Minibinder substitutions against a DUF3806 domain-containing protein

The binder covers a mostly helical surface of a DUF3806 domain-containing protein from Hymenobacteraceae. Acidic side chains lie beside a nonpolar patch of leucine, isoleucine and phenylalanine, and threonine, glutamine and basic residues complete the site.

Target sequence: MAETKDKEAIQQLYNKVLPSLAERAYKHLTDVVALFDDFRLEKVVDTWTKDKNAASENEISLENGNVSQIGLQLQLLGFQRPGANAFDLYKDLVFKLEYSSYTVGPDRTITWLEKPYYYQWSNQELEDLAVQWTEEVIDDLTRQLQSLK

Starting design, a 70-residue minibinder: SHIDPNGRVRVEYEYEDDDGEQERELLFENKAELRSFRHRFVVAYAKGKAPVSDAEAMALRSALMRALAQ

Modelled complex:
Amino acid sequence: MAETKDKEAIQQLYNKVLPSLAERAYKHLTDVVALFDDFRLEKVVDTWTKDKNAASENEISLENGNVSQIGLQLQLLGFQRPGANAFDLYKDLVFKLEYSSYTVGPDRTITWLEKPYYYQWSNQELEDLAVQWTEEVIDDLTRQLQSLK
Amino acid sequence: SHIDPNGRVRVEYEYEDDDGEQERELLFENKAELRSFRHRFVVAYAKGKAPVSDAEAMALRSALMRALAQ
């Protein structure tokens, strides 16, 4: 219990872990990216508050320490195949930032991993997660291709 | 498809073409090799460049998905 959620822990994830995962994921997806008109892979800082009112959802930032979620967002837009309707693929990688640990998964409800803050990710752990995440993209692509037939 | 005691994965599938019913078998040393193959196959098929007929491609895609789901 010596290490809990704080600004610096979140910034390490955002500035060190997420870019490494993005680079590794992209390396596995270069041939998939070529199938689409456009590609975007970005770090995101996001949350939905329970007390959100329609007027504003303000002041969610790394600097304020009120971030409950960070992650990666992949968009592959405009599948290019003659004679087929274009489609898009969207995939998230979600880091839910809880008090004493964070979880990682494909969405807010599924947990693949749980880590304490300041955990030192090995290269193999980063690679394994990137592969797991890119396999979700391949699964989605496969399902879209099956629906075209 | 089955994983044997050594971790190798056997993928079998059947399809029909102009010569009748066909049966194919692929053997992979491990699941990582199977995933890599599926990745390359799916991309090639998406490009319209898979070296197999549509009948074979459909059967193979189904078999690969089953093998990865175990």

The starting design meets this surface with two helices. Helix 1 faces the target's acidic Asp31, Glu135 and Asp139 and its nonpolar Leu35, Phe79, Ile138, Leu141 and Leu145. Helix 2 runs past the target's Thr142, Gln146 and Lys149.

All structures and binding outcomes here are computed, and none is measured. Each mutant is made from, and compared with, the working design, meaning the best design up to that point.

Mutant 1. The p.Lys47Leu substitution replaces a helix 1 lysine that rests against the target's Leu35. In the prediction, this mutant looks like a large step backward. It cannot be placed on the target reliably, so its contacts are unknown. Leucine might seem a natural partner for another leucine, but the lysine's longer reach or charged tip may matter here. The starting design stays.

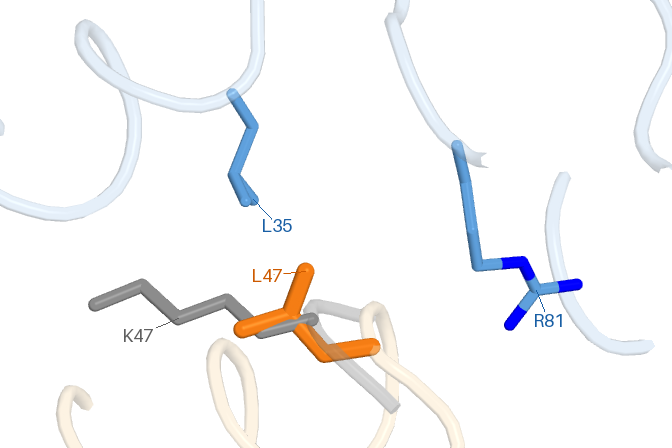
The p.Lys47Leu site, with the old side chain in gray, the new one in orange and target residues Leu35 and Arg81 in blue. These views use one predicted model apiece and draw its polar contacts as dashes; the discussion ignores those that don't recur across predictions.

Mutant 2. On helix 2, p.Arg61Glu reverses the charge of a residue lying against the target's Gln146. Predicted binding surpasses that of the working design. Glu61 touches and hydrogen-bonds to the target's Thr142, and the binder's Arg35 gains contact with the target's Val131. The benefit may come from engaging Thr142, or from removing a positive charge near the target's Lys149. This mutant becomes the working design.

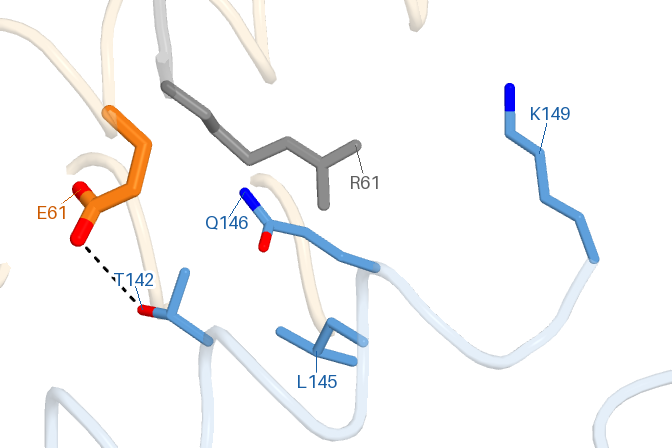
The p.Arg61Glu site with target residues Thr142, Leu145, Gln146 and Lys149.

Mutant 3. The p.Met58Gln substitution puts a polar amide in place of a helix 2 methionine that only grazes the target's Gln146. The variant shows essentially unchanged binding in the model. Gln58 grazes the same residue, which suggests that neither side chain contributes much in this setting. The substitution is not kept.

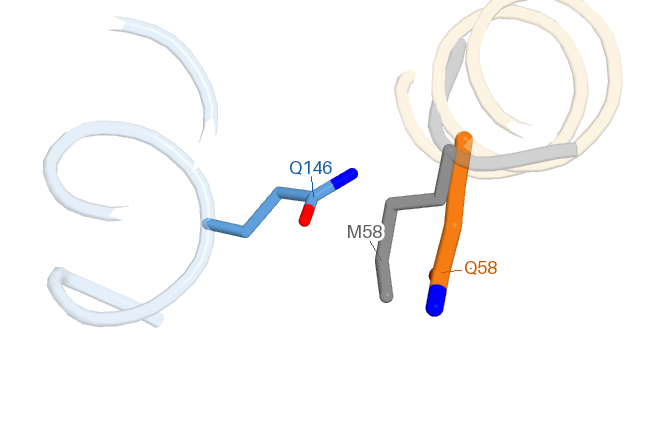
The p.Met58Gln site beside the target's Gln146.

Mutant 4. With p.Arg40Glu, the charge is reversed at a helix 1 position that has no lasting contact with the target. The computed result looks like a wash. Glu40 finds no partner either, so its charge probably lies too far from the interface to matter. The working design retains Arg40.

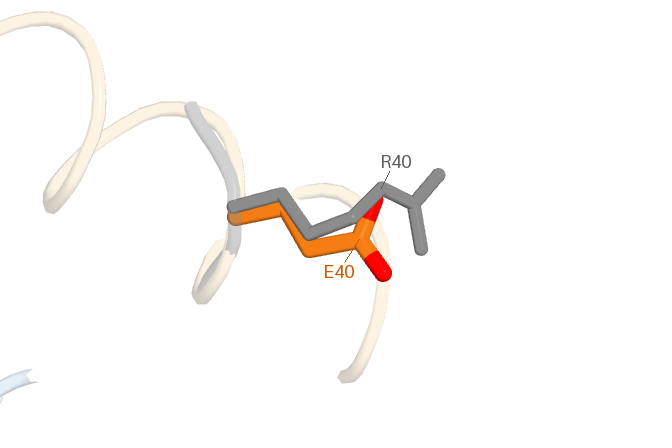
The p.Arg40Glu site, with no target residue near enough to draw.

Mutant 5. This mutant combines p.Arg38Leu, p.Met58Arg and p.Glu61Ile. Beforehand, Arg38 forms a salt bridge with the target's Asp139, Met58 brushes its Gln146, and Glu61 hydrogen-bonds to its Thr142. Modelled binding trails far behind that of the working design. Leu38 has no stable contact, Ile61 shifts to the target's Gln146, and Arg58 hydrogen-bonds to the target backbone at Gln146 and Leu148. The binder's His39 and Arg35 also lose the target's Asp31 and Val131, respectively. The lost polar pairings plausibly outweigh the new ones, though no single substitution can be blamed. None is kept.

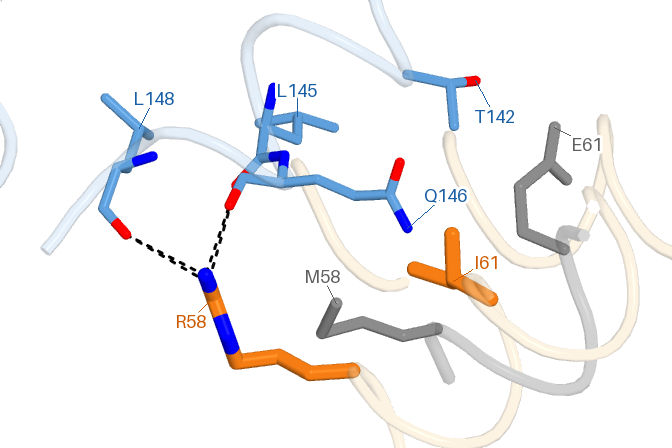
The p.Met58Arg and p.Glu61Ile sites with target residues Thr142, Leu145, Gln146 and Leu148.

Mutant 6. The p.Ala46Arg substitution changes a helix 1 alanine that nestles among the target's Leu35, Phe79 and Leu145 while its backbone hydrogen-bonds to the target's Arg81. The variant shows sharply reduced predicted binding, and no dependable bound arrangement emerges. A long, positive side chain probably suits neither this nonpolar pocket nor the neighbouring target arginine. Ala46 stays.

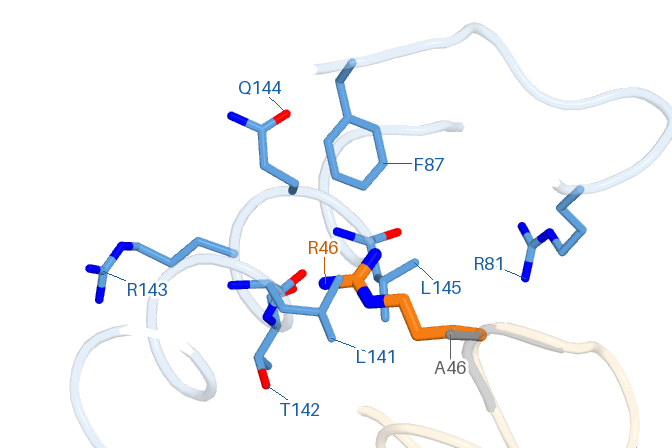
The p.Ala46Arg variant laid onto the earlier design's pose, with target residues including Arg81, Phe87, Leu141 and Leu145.

Mutant 7. Here p.Arg38Pro, p.Asp54Glu and p.Met58Arg come together. Arg38 and Asp54 form salt bridges with the target's Asp139 and Lys149, respectively, and Met58 lightly touches its Gln146. As modelled, the mutant looks like a major setback, and its position on the target is uncertain. Proline removes the charge at 38 and lacks the backbone amide hydrogen that a helix uses, making it a reasonable suspect, but its effect is not isolated. The set is dropped.

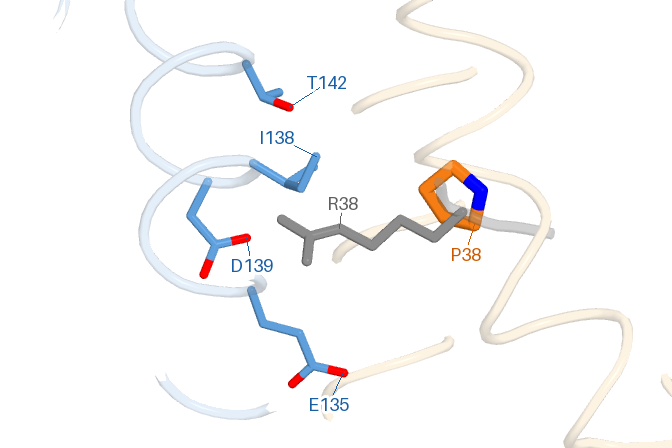
The p.Arg38Pro site with target residues Glu135, Ile138, Asp139 and Thr142.

Mutant 8. The p.Arg24Gly substitution, at a strand 3 position with no regular target partner, accompanies p.Arg38Leu and p.Glu61Ile, which replace the residues bonded to the target's Asp139 and Thr142. Predicted binding falls far short of the working design's. Gly24 and Leu38 make no lasting contact, and Ile61 only skims Thr142. Helix 2 gains contacts with the target's Gln146 and Lys149, but the binder's His39 and Tyr45 lose their hydrogen bonds to the target's Asp31 and Arg81. The resemblance to mutant 5 points to the shared substitutions at 38 and 61, without separating them. Nothing is carried forward.

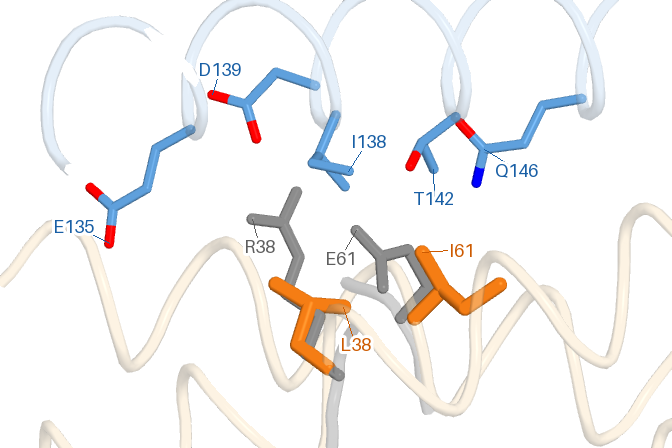
The p.Glu61Ile and p.Arg38Leu sites with target residues Glu135, Ile138, Asp139, Thr142 and Gln146.

Mutant 9. Helix 1 receives p.Arg35Asn, p.Val43Lys and p.Tyr45Glu. Arg35 touches the target's Val131 and forms a salt bridge with its Glu135, while Val43 grazes its Asp31 and Val32. Tyr45 leans on the target's Leu145 and makes a backbone hydrogen bond to its Arg81. The variant shows greatly reduced computed binding, with no trustworthy placement. Losing an arginine and exchanging an aromatic ring for an acid could spoil both charge pairing and packing, but the individual effects are unknown. All three are discarded.

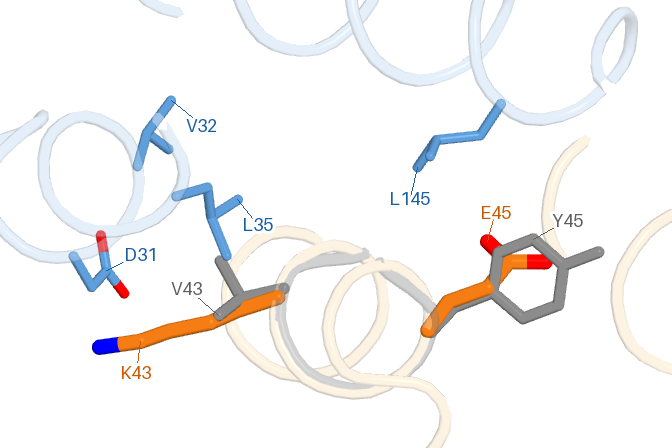
The p.Val43Lys and p.Tyr45Glu substitutions laid onto the earlier design's pose, with target residues Asp31, Val32, Leu35 and Leu145.

Mutant 10. In strand 3, p.Leu27Ser puts a small polar residue in place of a leucine that does not consistently reach the target. The prediction looks like a draw. Ser27 also stays off the target, which probably explains the lack of effect. The working design is unchanged.

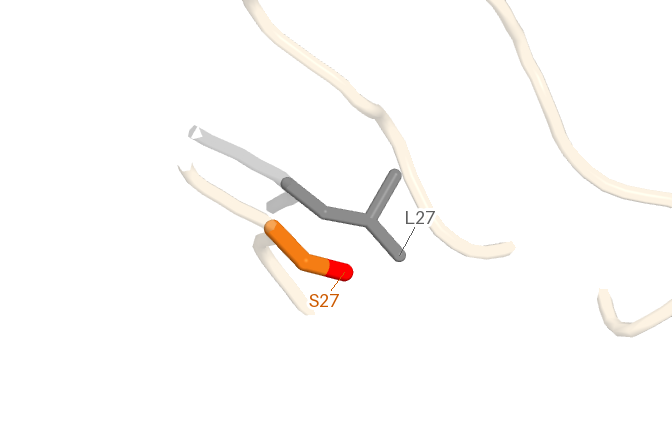
The p.Leu27Ser site, with no target residue within drawing distance.

Mutant 11. This mutant carries p.Ala46Phe, p.Met58Asn and p.Glu61Leu. Ala46 sits against the target's Leu35, Phe79 and Leu145, Met58 brushes its Gln146, and Glu61 hydrogen-bonds to its Thr142. Expected binding trails that of the working design. Phe46 keeps the alanine's packing partners and also presses on the target's Arg81 and Leu141. Asn58 meets the target's Lys149, and Leu61 its Thr142 and Leu145. Despite further gains elsewhere, the salt bridge to the target's Glu135 and the backbone hydrogen bonds to its Arg81 disappear. The bulky ring may displace helix 1, although the other substitutions could contribute. None is adopted.

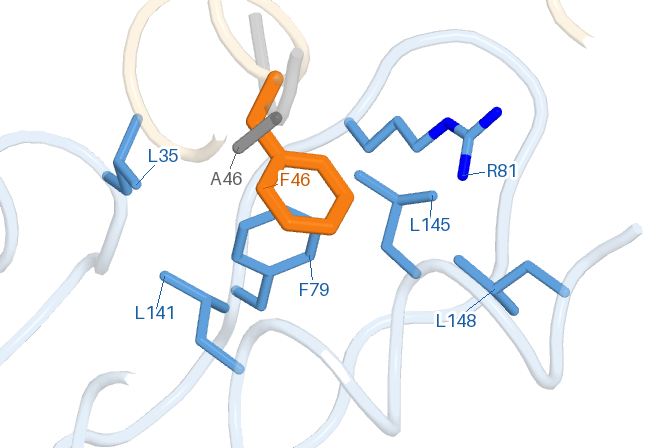
The p.Ala46Phe site with target residues Leu35, Phe79, Arg81, Leu141, Leu145 and Leu148.

Mutant 12. The p.Glu12Asp substitution shortens an acidic strand 2 side chain that has no persistent target contact. The variant shows about the same predicted binding. Asp12 keeps the charge and likewise lacks a partner, so the interface is presumably little affected. Glu12 remains in the working design.

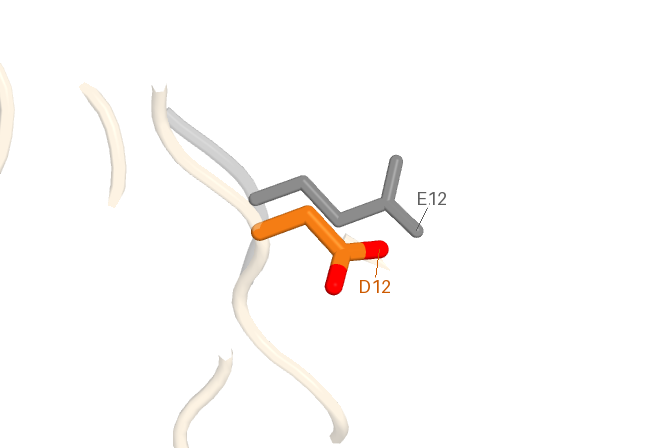
The p.Glu12Asp site, with no target residue close enough to show.

Mutant 13. On helix 1, p.His39Asp replaces a histidine that hydrogen-bonds to the target's Asp31 and lies against both that residue and its Ile138. In the model, this looks like a long step backward, with no well-defined complex. The likely reason is that aspartate gives up the ring's packing and hydrogen-bond donation while bringing negative charge close to Asp31. His39 stays.

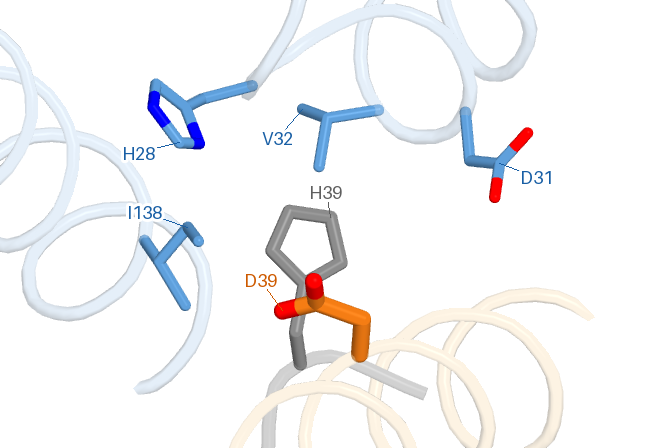
The p.His39Asp site with target residues His28, Asp31, Val32 and Ile138.

Mutant 14. The p.Ala46Gly substitution removes the methyl group that sits among the target's Leu35, Phe79 and Leu145. Computed binding falls below that of the working design. Gly46 makes only faint contact with those residues and the target's Arg81. Glycine probably leaves the pocket underfilled and may also loosen the helix, so alanine is retained.

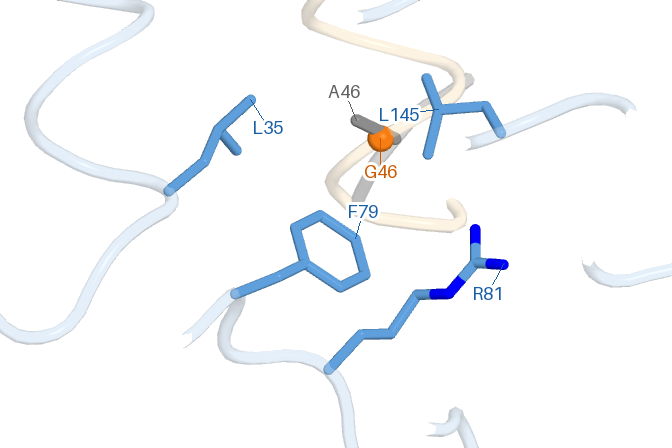
The p.Ala46Gly site with target residues Leu35, Phe79, Arg81 and Leu145.

Mutant 15. Together, p.Arg35Ser, p.His39Glu and p.Lys47Ser replace a salt bridge partner of the target's Glu135, a hydrogen-bond partner of its Asp31 and a packing partner of its Leu35. The variant shows much weaker predicted binding, and its contacts cannot be assigned with confidence. An acid at 39 and the loss of Lys47 echo mutants 13 and 1, so either could contribute, while the effect of Ser35 is unresolved. The set is not kept.

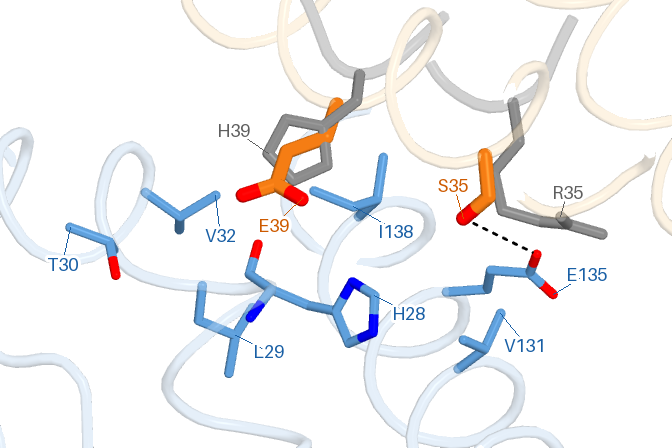
The p.His39Glu and p.Arg35Ser sites with target residues including His28, Val32, Val131, Glu135 and Ile138.

Mutant 16. This mutant joins p.Glu12Asp, p.Leu27Ser and p.Met58Gln. Of the old residues, only Met58 reaches the target, just touching its Gln146. The combination looks like an improvement in predicted binding. Asp12 and Ser27 still have no steady partners, and Gln58 lightly touches the target's Gln146 and Lys149. Each substitution is about neutral alone, and the contacts do not explain their joint benefit. All three enter the working design.

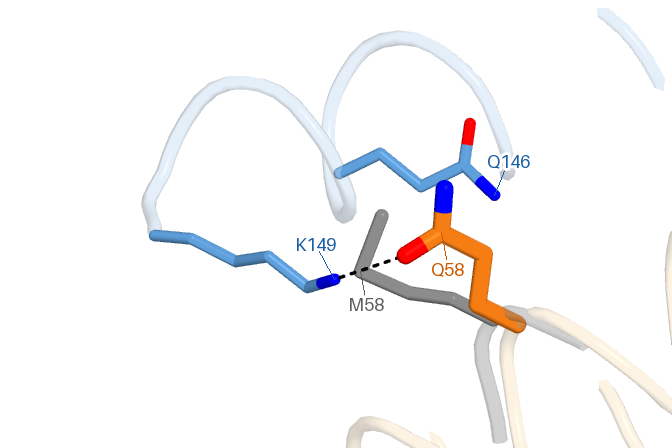
The p.Met58Gln site with target residues Gln146 and Lys149.

Mutant 17. The p.Glu61Met substitution replaces a glutamate that, in the current working design, rests on the target's Thr142 without the earlier hydrogen bond. Modelled binding far surpasses that of the working design. Met61 also lies against Thr142. The binder's Ser62 and the backbone of its Gln58 gain hydrogen bonds to the target's Gln146, although the binder's Arg35 loses its salt bridge to the target's Glu135. A flexible, uncharged chain may cover the threonine without the cost of partly burying a charge, letting helix 2 settle closer. This mutant becomes the working design.

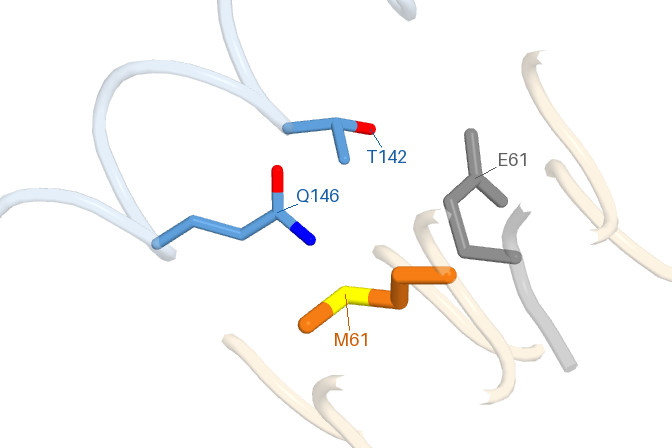
The p.Glu61Met site with target residues Thr142 and Gln146.

Mutant 18. With p.Gln58Tyr, an aromatic ring replaces a glutamine that touches the target's Gln146 and Lys149 and makes a backbone hydrogen bond to the former. The variant shows no clear change in expected binding. Tyr58 keeps both interactions with Gln146 but loses Lys149. A backbone bond needs no particular side chain, which may explain the tolerance. Gln58 stays.

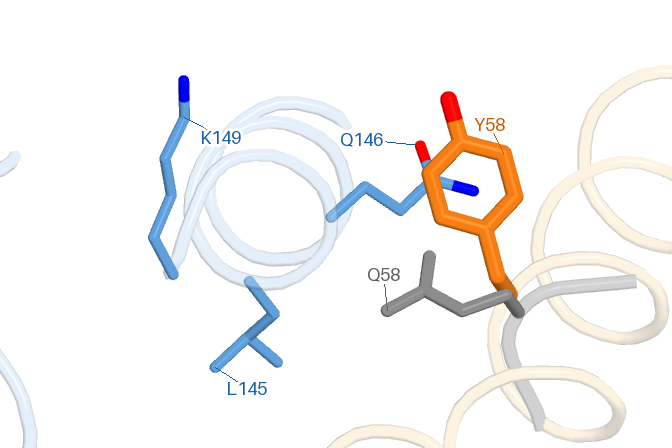
The p.Gln58Tyr site with target residues Leu145, Gln146 and Lys149.

Mutant 19. The p.Val43Ala substitution trims a helix 1 valine lying against the target's Asp31. The predicted effect looks like a wash. Ala43 still touches Asp31, while the binder's His39 leaves that residue and hydrogen-bonds to the target's Glu135 and His28 backbone. The binder's Val42 loses contact with the target's Ile138. These gains and losses may roughly cancel, and Val43 is kept.

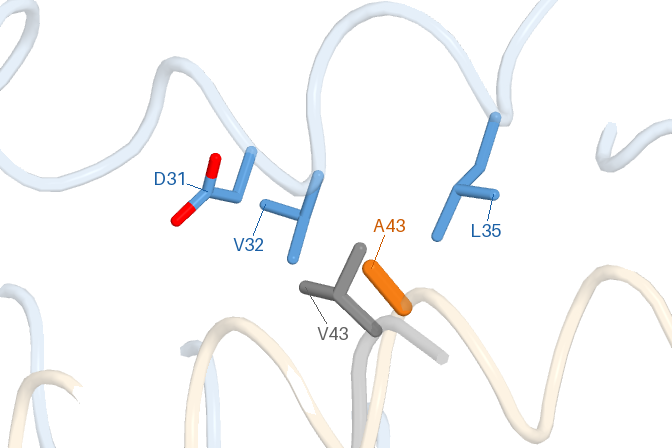
The p.Val43Ala site with target residues Asp31, Val32 and Leu35.

The best design overall is mutant 17, which differs from the start by p.Glu12Asp, p.Leu27Ser, p.Met58Gln and p.Arg61Met. Its predicted binding is far better than the starting design's, and its interface is modelled with confidence.

Final sequence: SHIDPNGRVRVDYEYEDDDGEQERELSFENKAELRSFRHRFVVAYAKGKAPVSDAEAQALMSALMRALAQ

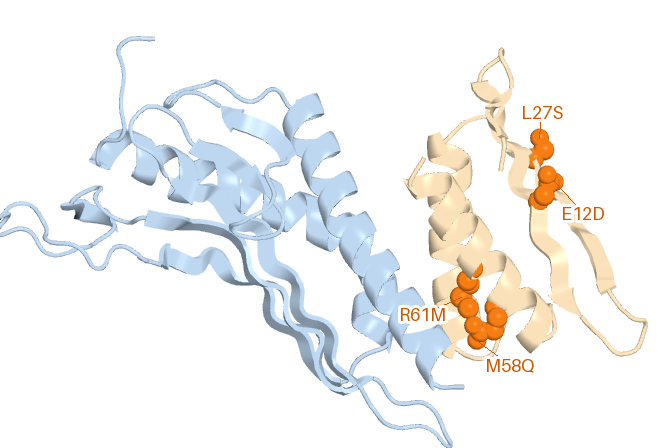
The whole final complex, with the target in pale blue, the binder in pale orange and side chains that differ from the start as orange spheres.

On binder helix 1, the predictions favor alanine at 46, facing the target's Leu35, Phe79 and Leu145. Glycine does worse there and arginine far worse, while phenylalanine appears only in an unfavorable combination. They also favor histidine over an acid at 39, beside the target's Asp31, and lysine over leucine at 47. Arginines at 35 and 38 complement the target's Glu135 and Asp139 and seem worth keeping, although they are only ever replaced alongside other residues. The binder's Val42 and Tyr45 cover the target's Ile138, Leu141 and Leu145, and position 43 accepts valine or alanine.

On helix 2, the predictions favor methionine at 61 against the target's Thr142, ahead of glutamate and then arginine. Other nonpolar residues cannot be assumed to match it, since isoleucine and leucine occur only in combinations that fare worse. Glutamine or tyrosine at 58 and serine at 62 engage the target's Gln146, while the binder's Met65 covers the target's Asp139, Thr142 and Arg143. The strand residues Asp12 and Ser27 show a benefit only as a set with Gln58. Overall, the predictions favor preserving helix 1's pairings and refining the packing of helix 2, while avoiding proline in helix 1, acids facing the target's acidic residues, and bulk or charge at position 46.